Substitutions in a nanobody designed against a fungal BRCT domain protein

The target is a putative BRCT domain protein from the fungal family Botryosphaeriaceae, and the sequence used may be just one domain of it. The site is mostly helical, with adjoining loops, and mixes hydrophobic side chains with charged ones, many of them acidic.

Target sequence: MPDQADQARAQSPLAGVILCCTSINAEQRNELAKWATEMGAAHKYDLTSDVTHLVVGHIDTHKYKYVAKERPDVKVVTPKWVAAVRESWLQGGETDVEKLEEEHRVPTFFDLRICITGFEELSQRKYLEDTVIAHGAFYQGDLTKAVTHLIVAVPTGKKYDFARQHKIKTVSLEWITDSIERRMTLDETLYDPILPREEPTK

Starting nanobody: EVQLVESGGGLVQAGESLRLSCAASGSVGKIILMGWYRQPPGKQREGVAAIGFLGKTEYAESVKGRFAISKANAKNTVYLQMNSLRPEDTAVYYCKVFDTRGDYWGQGTQVTVSS

Predicted structure:
Amino acid sequence: MPDQADQARAQSPLAGVILCCTSINAEQRNELAKWATEMGAAHKYDLTSDVTHLVVGHIDTHKYKYVAKERPDVKVVTPKWVAAVRESWLQGGETDVEKLEEEHRVPTFFDLRICITGFEELSQRKYLEDTVIAHGAFYQGDLTKAVTHLIVAVPTGKKYDFARQHKIKTVSLEWITDSIERRMTLDETLYDPILPREEPTK
Amino acid sequence: EVQLVESGGGLVQAGESLRLSCAASGSVGKIILMGWYRQPPGKQREGVAAIGFLGKTEYAESVKGRFAISKANAKNTVYLQMNSLRPEDTAVYYCKVFDTRGDYWGQGTQVTVSS
């Protein structure tokens, strides 16, 4: 009889969910926790081993970085996910929690402003630009202090020097491809461009 | 060092098909963009087709609908299926790979299409 499982889900659409928040102010976190609990979830202040979902305000946090490195099983969502499930649940009917989870997934490069340097061909530059935009970043052709990340082909040149002087994170191309495969921004310290391959250009 | 080996070229009649392949070997990084260029007799090298690591393809207007690019990620290999060949497609065809470490070119393979 599947009716009991369906009815339990209709009454508790987040049953089995264990939430943890990062970069969410206390007032909003308390509201999210209250809503989630009403929907059958548990809320934890700490990122314990049984956490299933991380609710993210911004990605530059220890909890986000830990999940990116160590917890591929944890789903990363914005606060809008909890609100969207709740709004649907209060209107009655069937709530597709998993569809809403994907719709409110934190994009891989959420709120990052990316510039590139050292890529000569227009097709390469356009492909990289389109790729980072498609995965949630803002793209900038010109390097300014507003840029968060500079993608570096070779660790030389005016853009590279400017980025180092202004503490803009400089990363190799592998950071882009690996972060996209992970679906989360990976630790930039692992992608330092200062250690290039010794091979000559063709 | 990365090495690219093209194969599959040759002499064919107009309207026939050829399939080119290009295998990347050596210290290959994560491949970002792979593609084919060609140099017709007495002309400059021109782009033919490209495929990105996420699968997006682009084609020169002159080959759209006739040529298809594909890849085998596990083999670091890109393919160019060339259908409905024309004498104007006669050229040396070069593979190009853009990986996380640089740009690499193959040695070229001759394609000749007779009328």

All structures and outcomes are computed rather than measured, with each effect inferred from how predicted interfaces score against one another. Numbering is sequential along each chain and follows no antibody scheme. The nanobody ends at position 115, and every target residue named here has a higher number. Each variant is made from, and compared with, the best design so far, called the reference.

In the starting design, the nanobody's Lys96 forms a salt bridge with target Glu121, and its CDR3 neighbor Phe98 rests against Phe119, Gln124 and Leu173. What does Lys96Asn/Phe98Arg do?

The variant scores far below the reference and is dropped. It has no reliable predicted placement, so its contacts are unknown. Losing a charge pair and putting arginine on a largely hydrophobic patch could both be costly, but their effects cannot be separated.

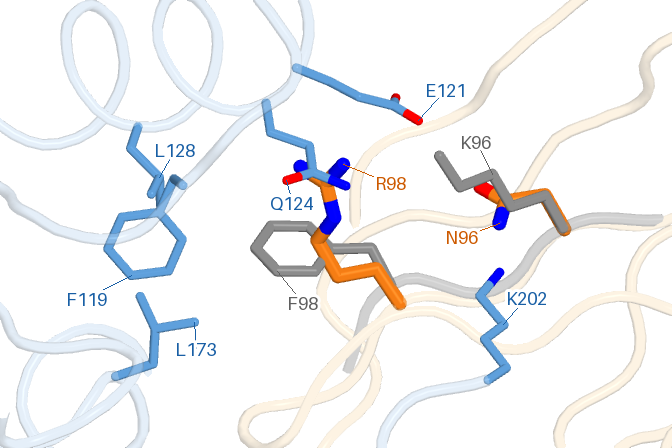
Lys96Asn/Phe98Arg is laid onto the earlier design's pose, with old side chains in gray, new ones in orange, and target residues including Phe119, Glu121 and Leu173 in blue. Each close-up shows one of several predicted models, with close polar atoms joined by dashes; a bond that most other predictions lack is treated as absent in the text.

Leu54 in CDR2 makes a backbone hydrogen bond to target Tyr127. How does Leu54Glu compare?

It scores above the reference and takes its place. Glu54 lies against target His135 and hydrogen bonds to it, while the nanobody's Phe53 gains contact with Ile180. The carboxylate probably helps by giving the histidine a polar partner, which a leucine side chain cannot do.

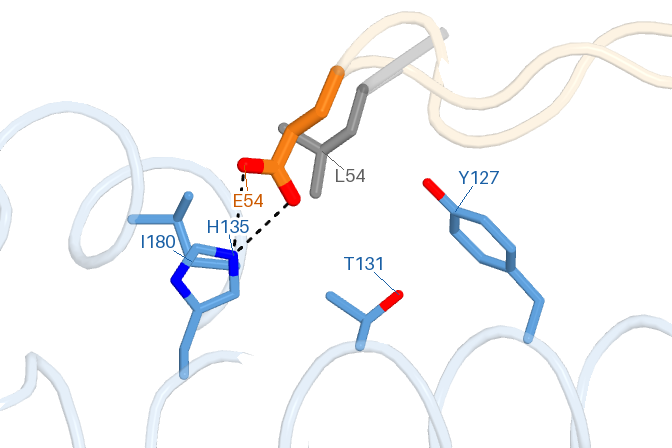
Leu54Glu is shown with target Tyr127, Thr131, His135 and Ile180.

Ile32 in CDR1 touches target Tyr127, Leu173 and Thr177, and Phe98 still meets Phe119, Gln124 and Leu173. What follows from Ile32Leu/Phe98Trp?

The pair scores above the reference, and both substitutions are carried forward. Leu32 keeps the same neighbors and adds a backbone hydrogen bond to Tyr127, while Trp98 extends the old ring's contacts to Tyr127 and Leu128. Elsewhere in the nanobody, Phe53 trades Tyr127 and Thr131 for Glu181, Glu54 reaches Ile180, and Thr100 loses its hydrogen bond to Glu174. The larger indole plausibly covers the hydrophobic patch more fully, although this variant alone cannot assign the credit.

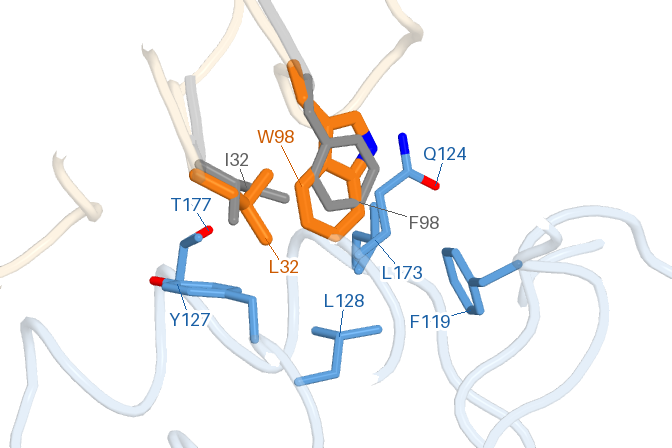
Ile32Leu/Phe98Trp is shown with target Phe119, Gln124, Tyr127, Leu128, Leu173 and Thr177.

Gly29 in CDR1 has no consistent contact with the target. Where does Gly29Thr fall?

This variant scores above the reference and becomes the new one. Thr29 has no lasting target contact either, though the hydrogen bond from Thr100 to target Glu174 returns. Direct contacts at position 29 do not explain the gain. One possibility is that replacing a flexible glycine steadies the loop.

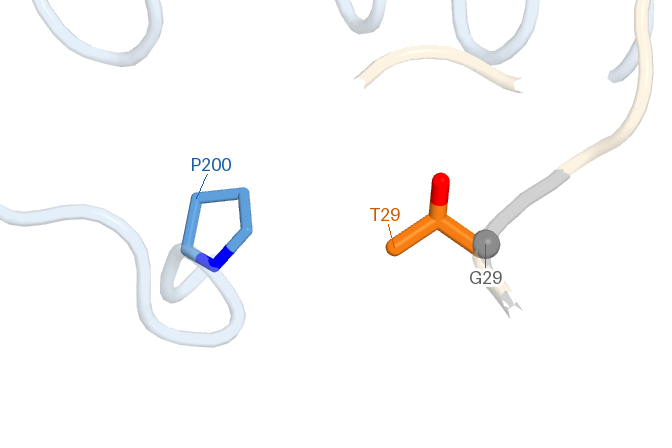
Gly29Thr is shown with target Pro200.

The nanobody's Leu32 now sits against target Tyr127, Leu173 and Thr177. What happens when Leu32Ile restores the starting residue?

The reversion scores below the reference, so leucine stays. Ile32 keeps Tyr127 and Leu173 but misses Thr177. The nanobody also loses the salt bridge from Lys30 to Asp178 and the contacts of Phe53 with Glu181 and Arg101 with Arg197, while Phe53 regains Tyr127 and Thr100 adds a backbone hydrogen bond to Arg197. Since the two residues are isomers, shape is the likely cause: leucine branches farther from the backbone and seems to fit this reference better.

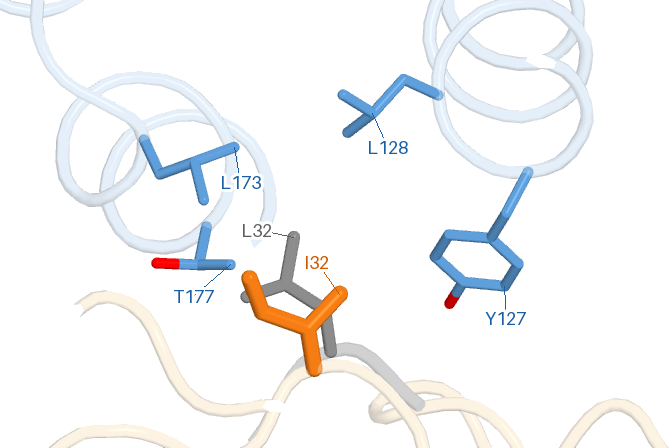
Leu32Ile is shown with target Tyr127, Leu128, Leu173 and Thr177.

Lys30 in CDR1 lies along target Thr177 and Glu181 and forms salt bridges with Asp178 and Glu181. Phe53 in CDR2 covers Thr177, Ile180 and Glu181. How does Lys30Arg/Phe53Met fare?

It scores below the reference and is set aside. Arg30 retains only the Thr177 contact and the Glu181 salt bridge, and Met53 touches Thr177 and Ile180 without reaching Glu181. Charge and hydrophobic character are preserved, which suggests that shape matters at one or both positions.

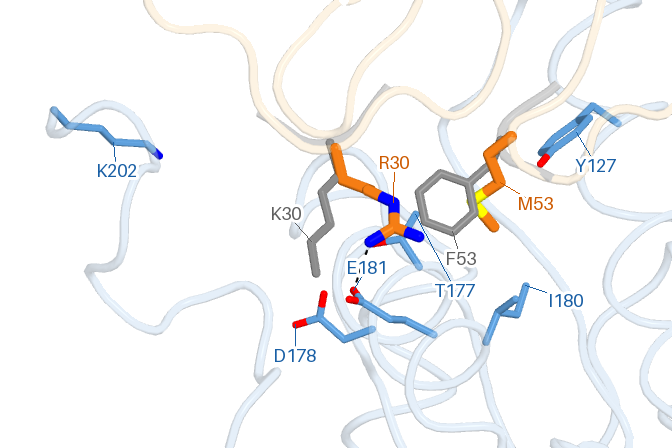
Lys30Arg/Phe53Met is shown with target residues including Thr177, Asp178, Ile180 and Glu181.

With the nanobody's Phe53 still against target Thr177, Ile180 and Glu181, what is the effect of Phe53Gln alone?

The result scores far below the reference. Gln53 touches Thr177, hydrogen bonds to that residue's backbone and makes a backbone hydrogen bond to Tyr127, but it leaves Ile180 and Glu181. The nanobody's Lys30 loses its Asp178 salt bridge and its close fit against Glu181. Thr100 exchanges its bond to Glu174 for a backbone bond to Arg197, and Asp103 gains one to Gln124. The new hydrogen bonds apparently cannot replace a broad nonpolar ring.

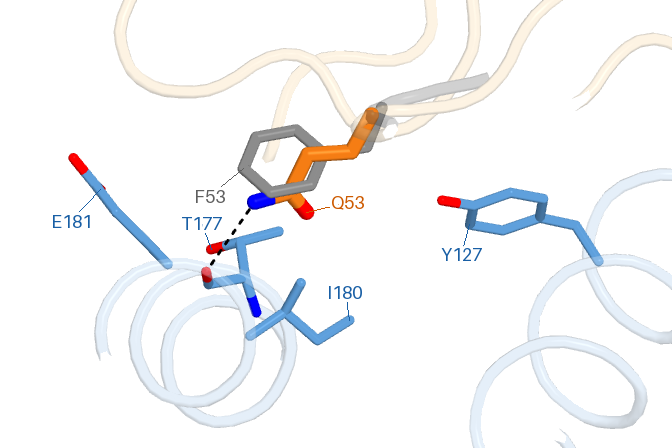
Phe53Gln is shown with target Tyr127, Thr177, Ile180 and Glu181.

The nanobody's Glu54 hydrogen bonds to target His135 and touches both it and Ile180. Arg101 in CDR3 forms a salt bridge with Glu174 and leans on Arg197. What comes of Glu54Ala/Arg101Tyr?

Together they score far below the reference. Ala54 has no regular partner, whereas Tyr101 spreads over target Arg197, Glu199 and Pro200 without the salt bridge. The nanobody's Ser27 reaches Pro200 and Thr201 and its Lys56 pairs with Asp130, while Lys30 fits less closely against Glu181. Losing His135 is a plausible cost, given the earlier gain from Glu54, but tyrosine may also contribute.

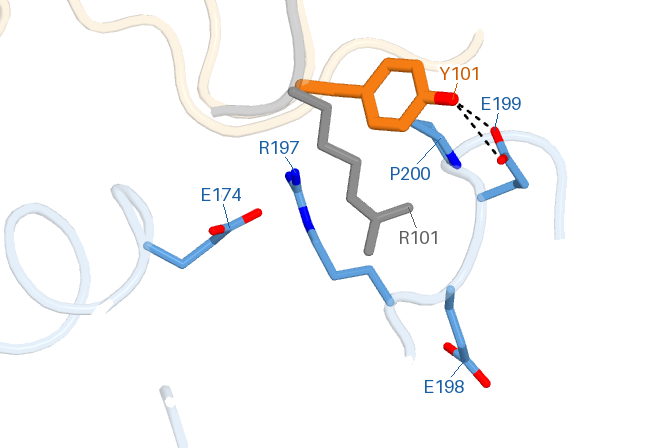
Arg101Tyr is shown with target Glu174, Arg197, Glu198, Glu199 and Pro200.

Trp98 in CDR3 spans target Phe119, Gln124, Tyr127, Leu128 and Leu173. How does Trp98Leu compare?

Leucine scores far below the reference. It holds only Gln124 and Leu173. The nanobody also loses the salt bridge from Glu58 to Lys126 and the Thr100 bond to Glu174, although Glu58 is no longer close to the like-charged Asp130 and Asp103 bonds to Gln124. Hydrophobicity alone seems insufficient here, probably because the patch needs a large, flat side chain to cover it.

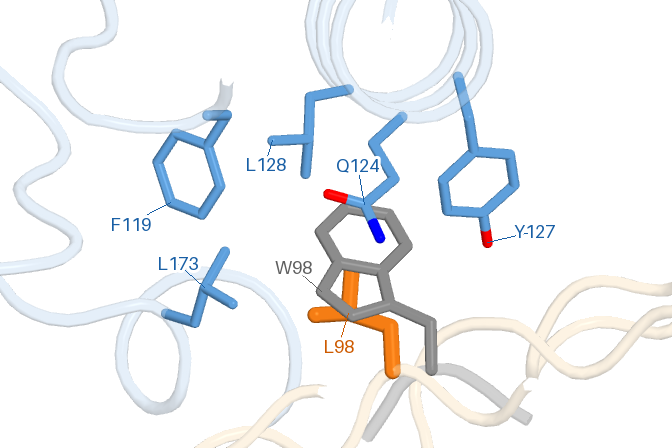
Trp98Leu is shown with target Phe119, Gln124, Tyr127, Leu128 and Leu173.

Back in CDR2, the ring of Phe53 meets target Thr177, Ile180 and Glu181. What does Phe53Asn do?

This variant scores far below the reference. Asn53 hydrogen bonds to Tyr127 but keeps none of the ring's contacts. The nanobody's Lys30 loses its Asp178 bridge and close fit against Glu181, and Glu54 leaves Ile180. Polar links appear from its Tyr37, Lys56 and Asp103 to target Glu121, Asp130 and Gln124, respectively. As with glutamine, lost nonpolar contact probably outweighs such additions.

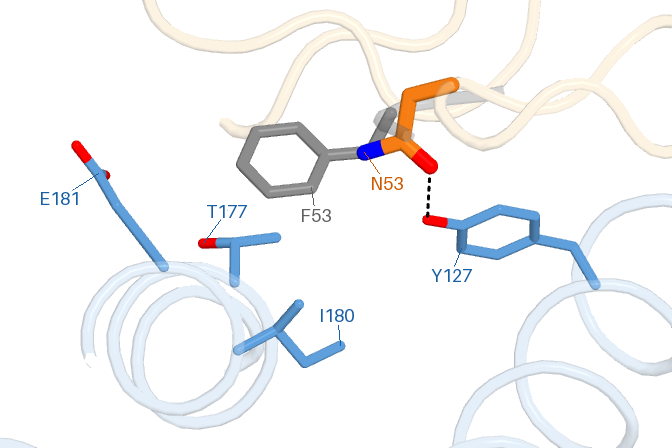
Phe53Asn is shown with target Tyr127, Thr177, Ile180 and Glu181.

In CDR3, Arg101 pairs with target Glu174 and touches Arg197, while Asp103 sits near the similarly charged Glu121. Where does Arg101Leu/Asp103Thr fall?

It scores about level with the reference, which is retained. Leu101 makes no persistent contact, and Thr103 hydrogen bonds to target Gln124. The nanobody's Glu58 bridge to Lys126 and Thr100 bond to Glu174 disappear. Relief of charge repulsion may offset the losses, or both positions may simply matter little.

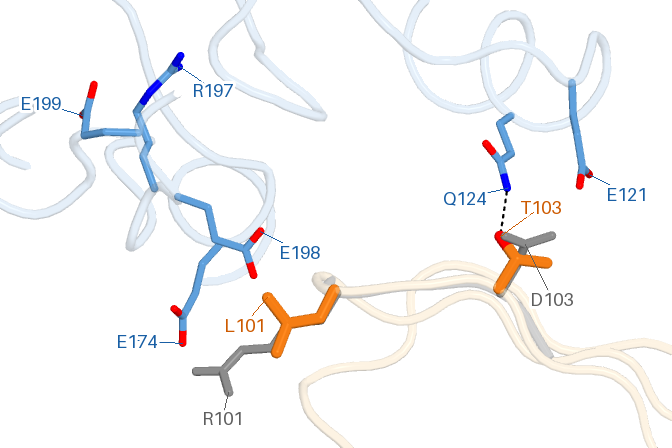
Arg101Leu/Asp103Thr is shown with target residues including Glu121, Gln124, Glu174 and Arg197.

The nanobody's Leu32 contacts target Tyr127, Leu173 and Thr177, and its Phe53 contacts Thr177, Ile180 and Glu181. What follows from Leu32Met/Phe53Ile?

The combination scores far below the reference. Both new residues make backbone hydrogen bonds to Tyr127, but Met32 misses Leu173 and Ile53 misses Glu181. Elsewhere in the nanobody, Lys30 fits less closely against Glu181, Glu58 loses Lys126, and Asp103 bonds to Gln124. Neither substitution is isolated, but the result suggests that nonpolar side chains are not freely interchangeable on this surface.

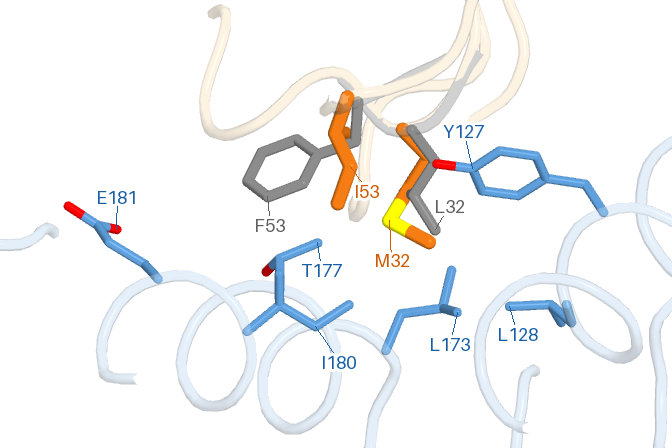
Leu32Met/Phe53Ile is shown with target residues including Tyr127, Leu173, Thr177, Ile180 and Glu181.

Thr100 in CDR3 nestles against target Leu173 and Glu174 and hydrogen bonds to the latter. How does Thr100His fare?

Histidine scores far below the reference. It keeps both neighbors and adds Thr177, to which its hydrogen bond switches. Meanwhile, the nanobody's Lys30 loses Thr177 and its Arg101 loses Arg197. The bulkier ring may crowd neighboring side chains in a space that suits threonine.

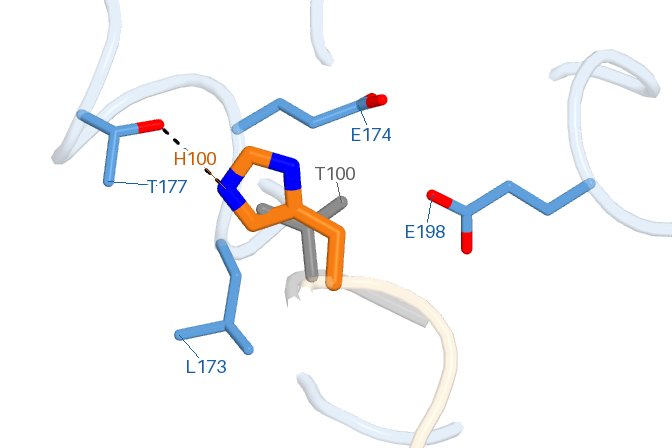
Thr100His is shown with target Leu173, Glu174, Thr177 and Glu198.

The nanobody's Glu54 bonds to target His135 and touches Ile180, while its Thr100 bonds to Glu174 and touches Leu173. What is the effect of Glu54Arg/Thr100Ala?

The pair scores far below the reference. The predicted arrangement is too uncertain for contacts to be read. Arginine may suit the His135 region poorly, and alanine lacks the hydroxyl to bond with Glu174, so either or both could be responsible.

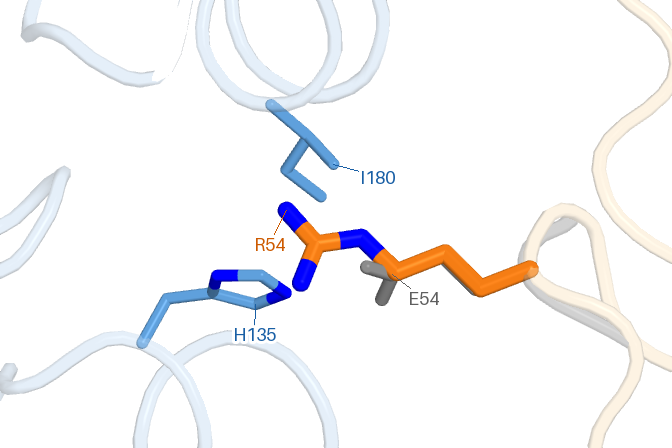
Glu54Arg is laid onto the earlier design's pose, with target His135 and Ile180.

The nanobody's Arg101 still pairs with target Glu174 beside Arg197, and its Asp103 remains near Glu121. What comes of Arg101Trp/Asp103Asn?

The variant scores roughly even with the reference and is not carried forward. Trp101 gives up the salt bridge and lies along the target from Arg197 to Pro200, Asn103 hydrogen bonds to Gln124, and the nanobody's Ser27 engages Pro200 and Thr201. The added contact brings no clear gain, which suggests that this target loop offers little reward.

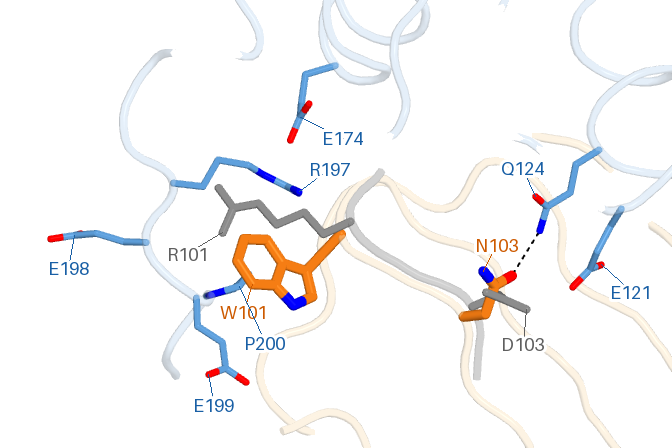
Arg101Trp/Asp103Asn is shown with target Glu121, Gln124, Glu174 and Arg197 through Pro200.

The best design overall is Gly29Thr/Ile32Leu/Leu54Glu/Phe98Trp. It scores far above the starting nanobody, and its interface is predicted with confidence.

Final sequence: EVQLVESGGGLVQAGESLRLSCAASGSVTKILLMGWYRQPPGKQREGVAAIGFEGKTEYAESVKGRFAISKANAKNTVYLQMNSLRPEDTAVYYCKVWDTRGDYWGQGTQVTVSS

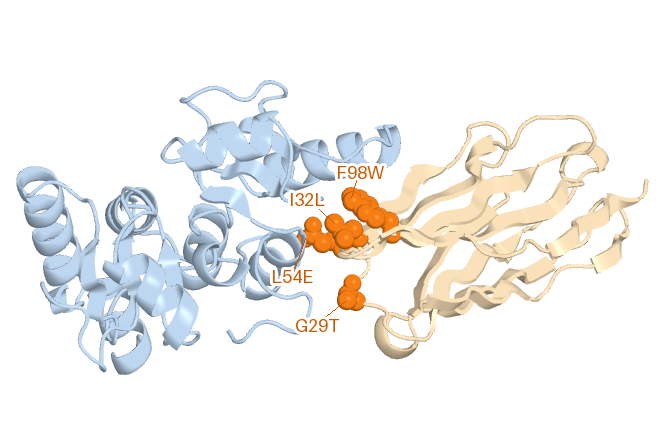
The whole final complex is shown with the target in pale blue, the nanobody in pale orange, and the side chains that differ from the start as orange spheres.

For this target, the predictions favor a closely fitted hydrophobic center. That means tryptophan at nanobody position 98 across target Phe119, Gln124, Tyr127, Leu128 and Leu173, and phenylalanine at 53 over Thr177, Ile180 and Glu181. Leucine at 32 links these patches, and the unvaried Leu33 also touches Tyr127.

Around that center, the predictions favor matched polar partners: glutamate at 54 for target His135 and a compact threonine at 100 for Glu174. Lysines at 30 and 96 meet the acidic Asp178, Glu181 and Glu121, although neither is varied alone. Threonine is preferred to glycine at 29, apparently indirectly, and positions 101 and 103 tolerate quite different pairs of residues. The clearest things to avoid are polar amides at 53, a smaller aliphatic residue at 98, a bulky histidine at 100 and, less severely, isoleucine at 32. Extra hydrogen bonds or loop contacts are not expected to make up for a poorer fit at the center.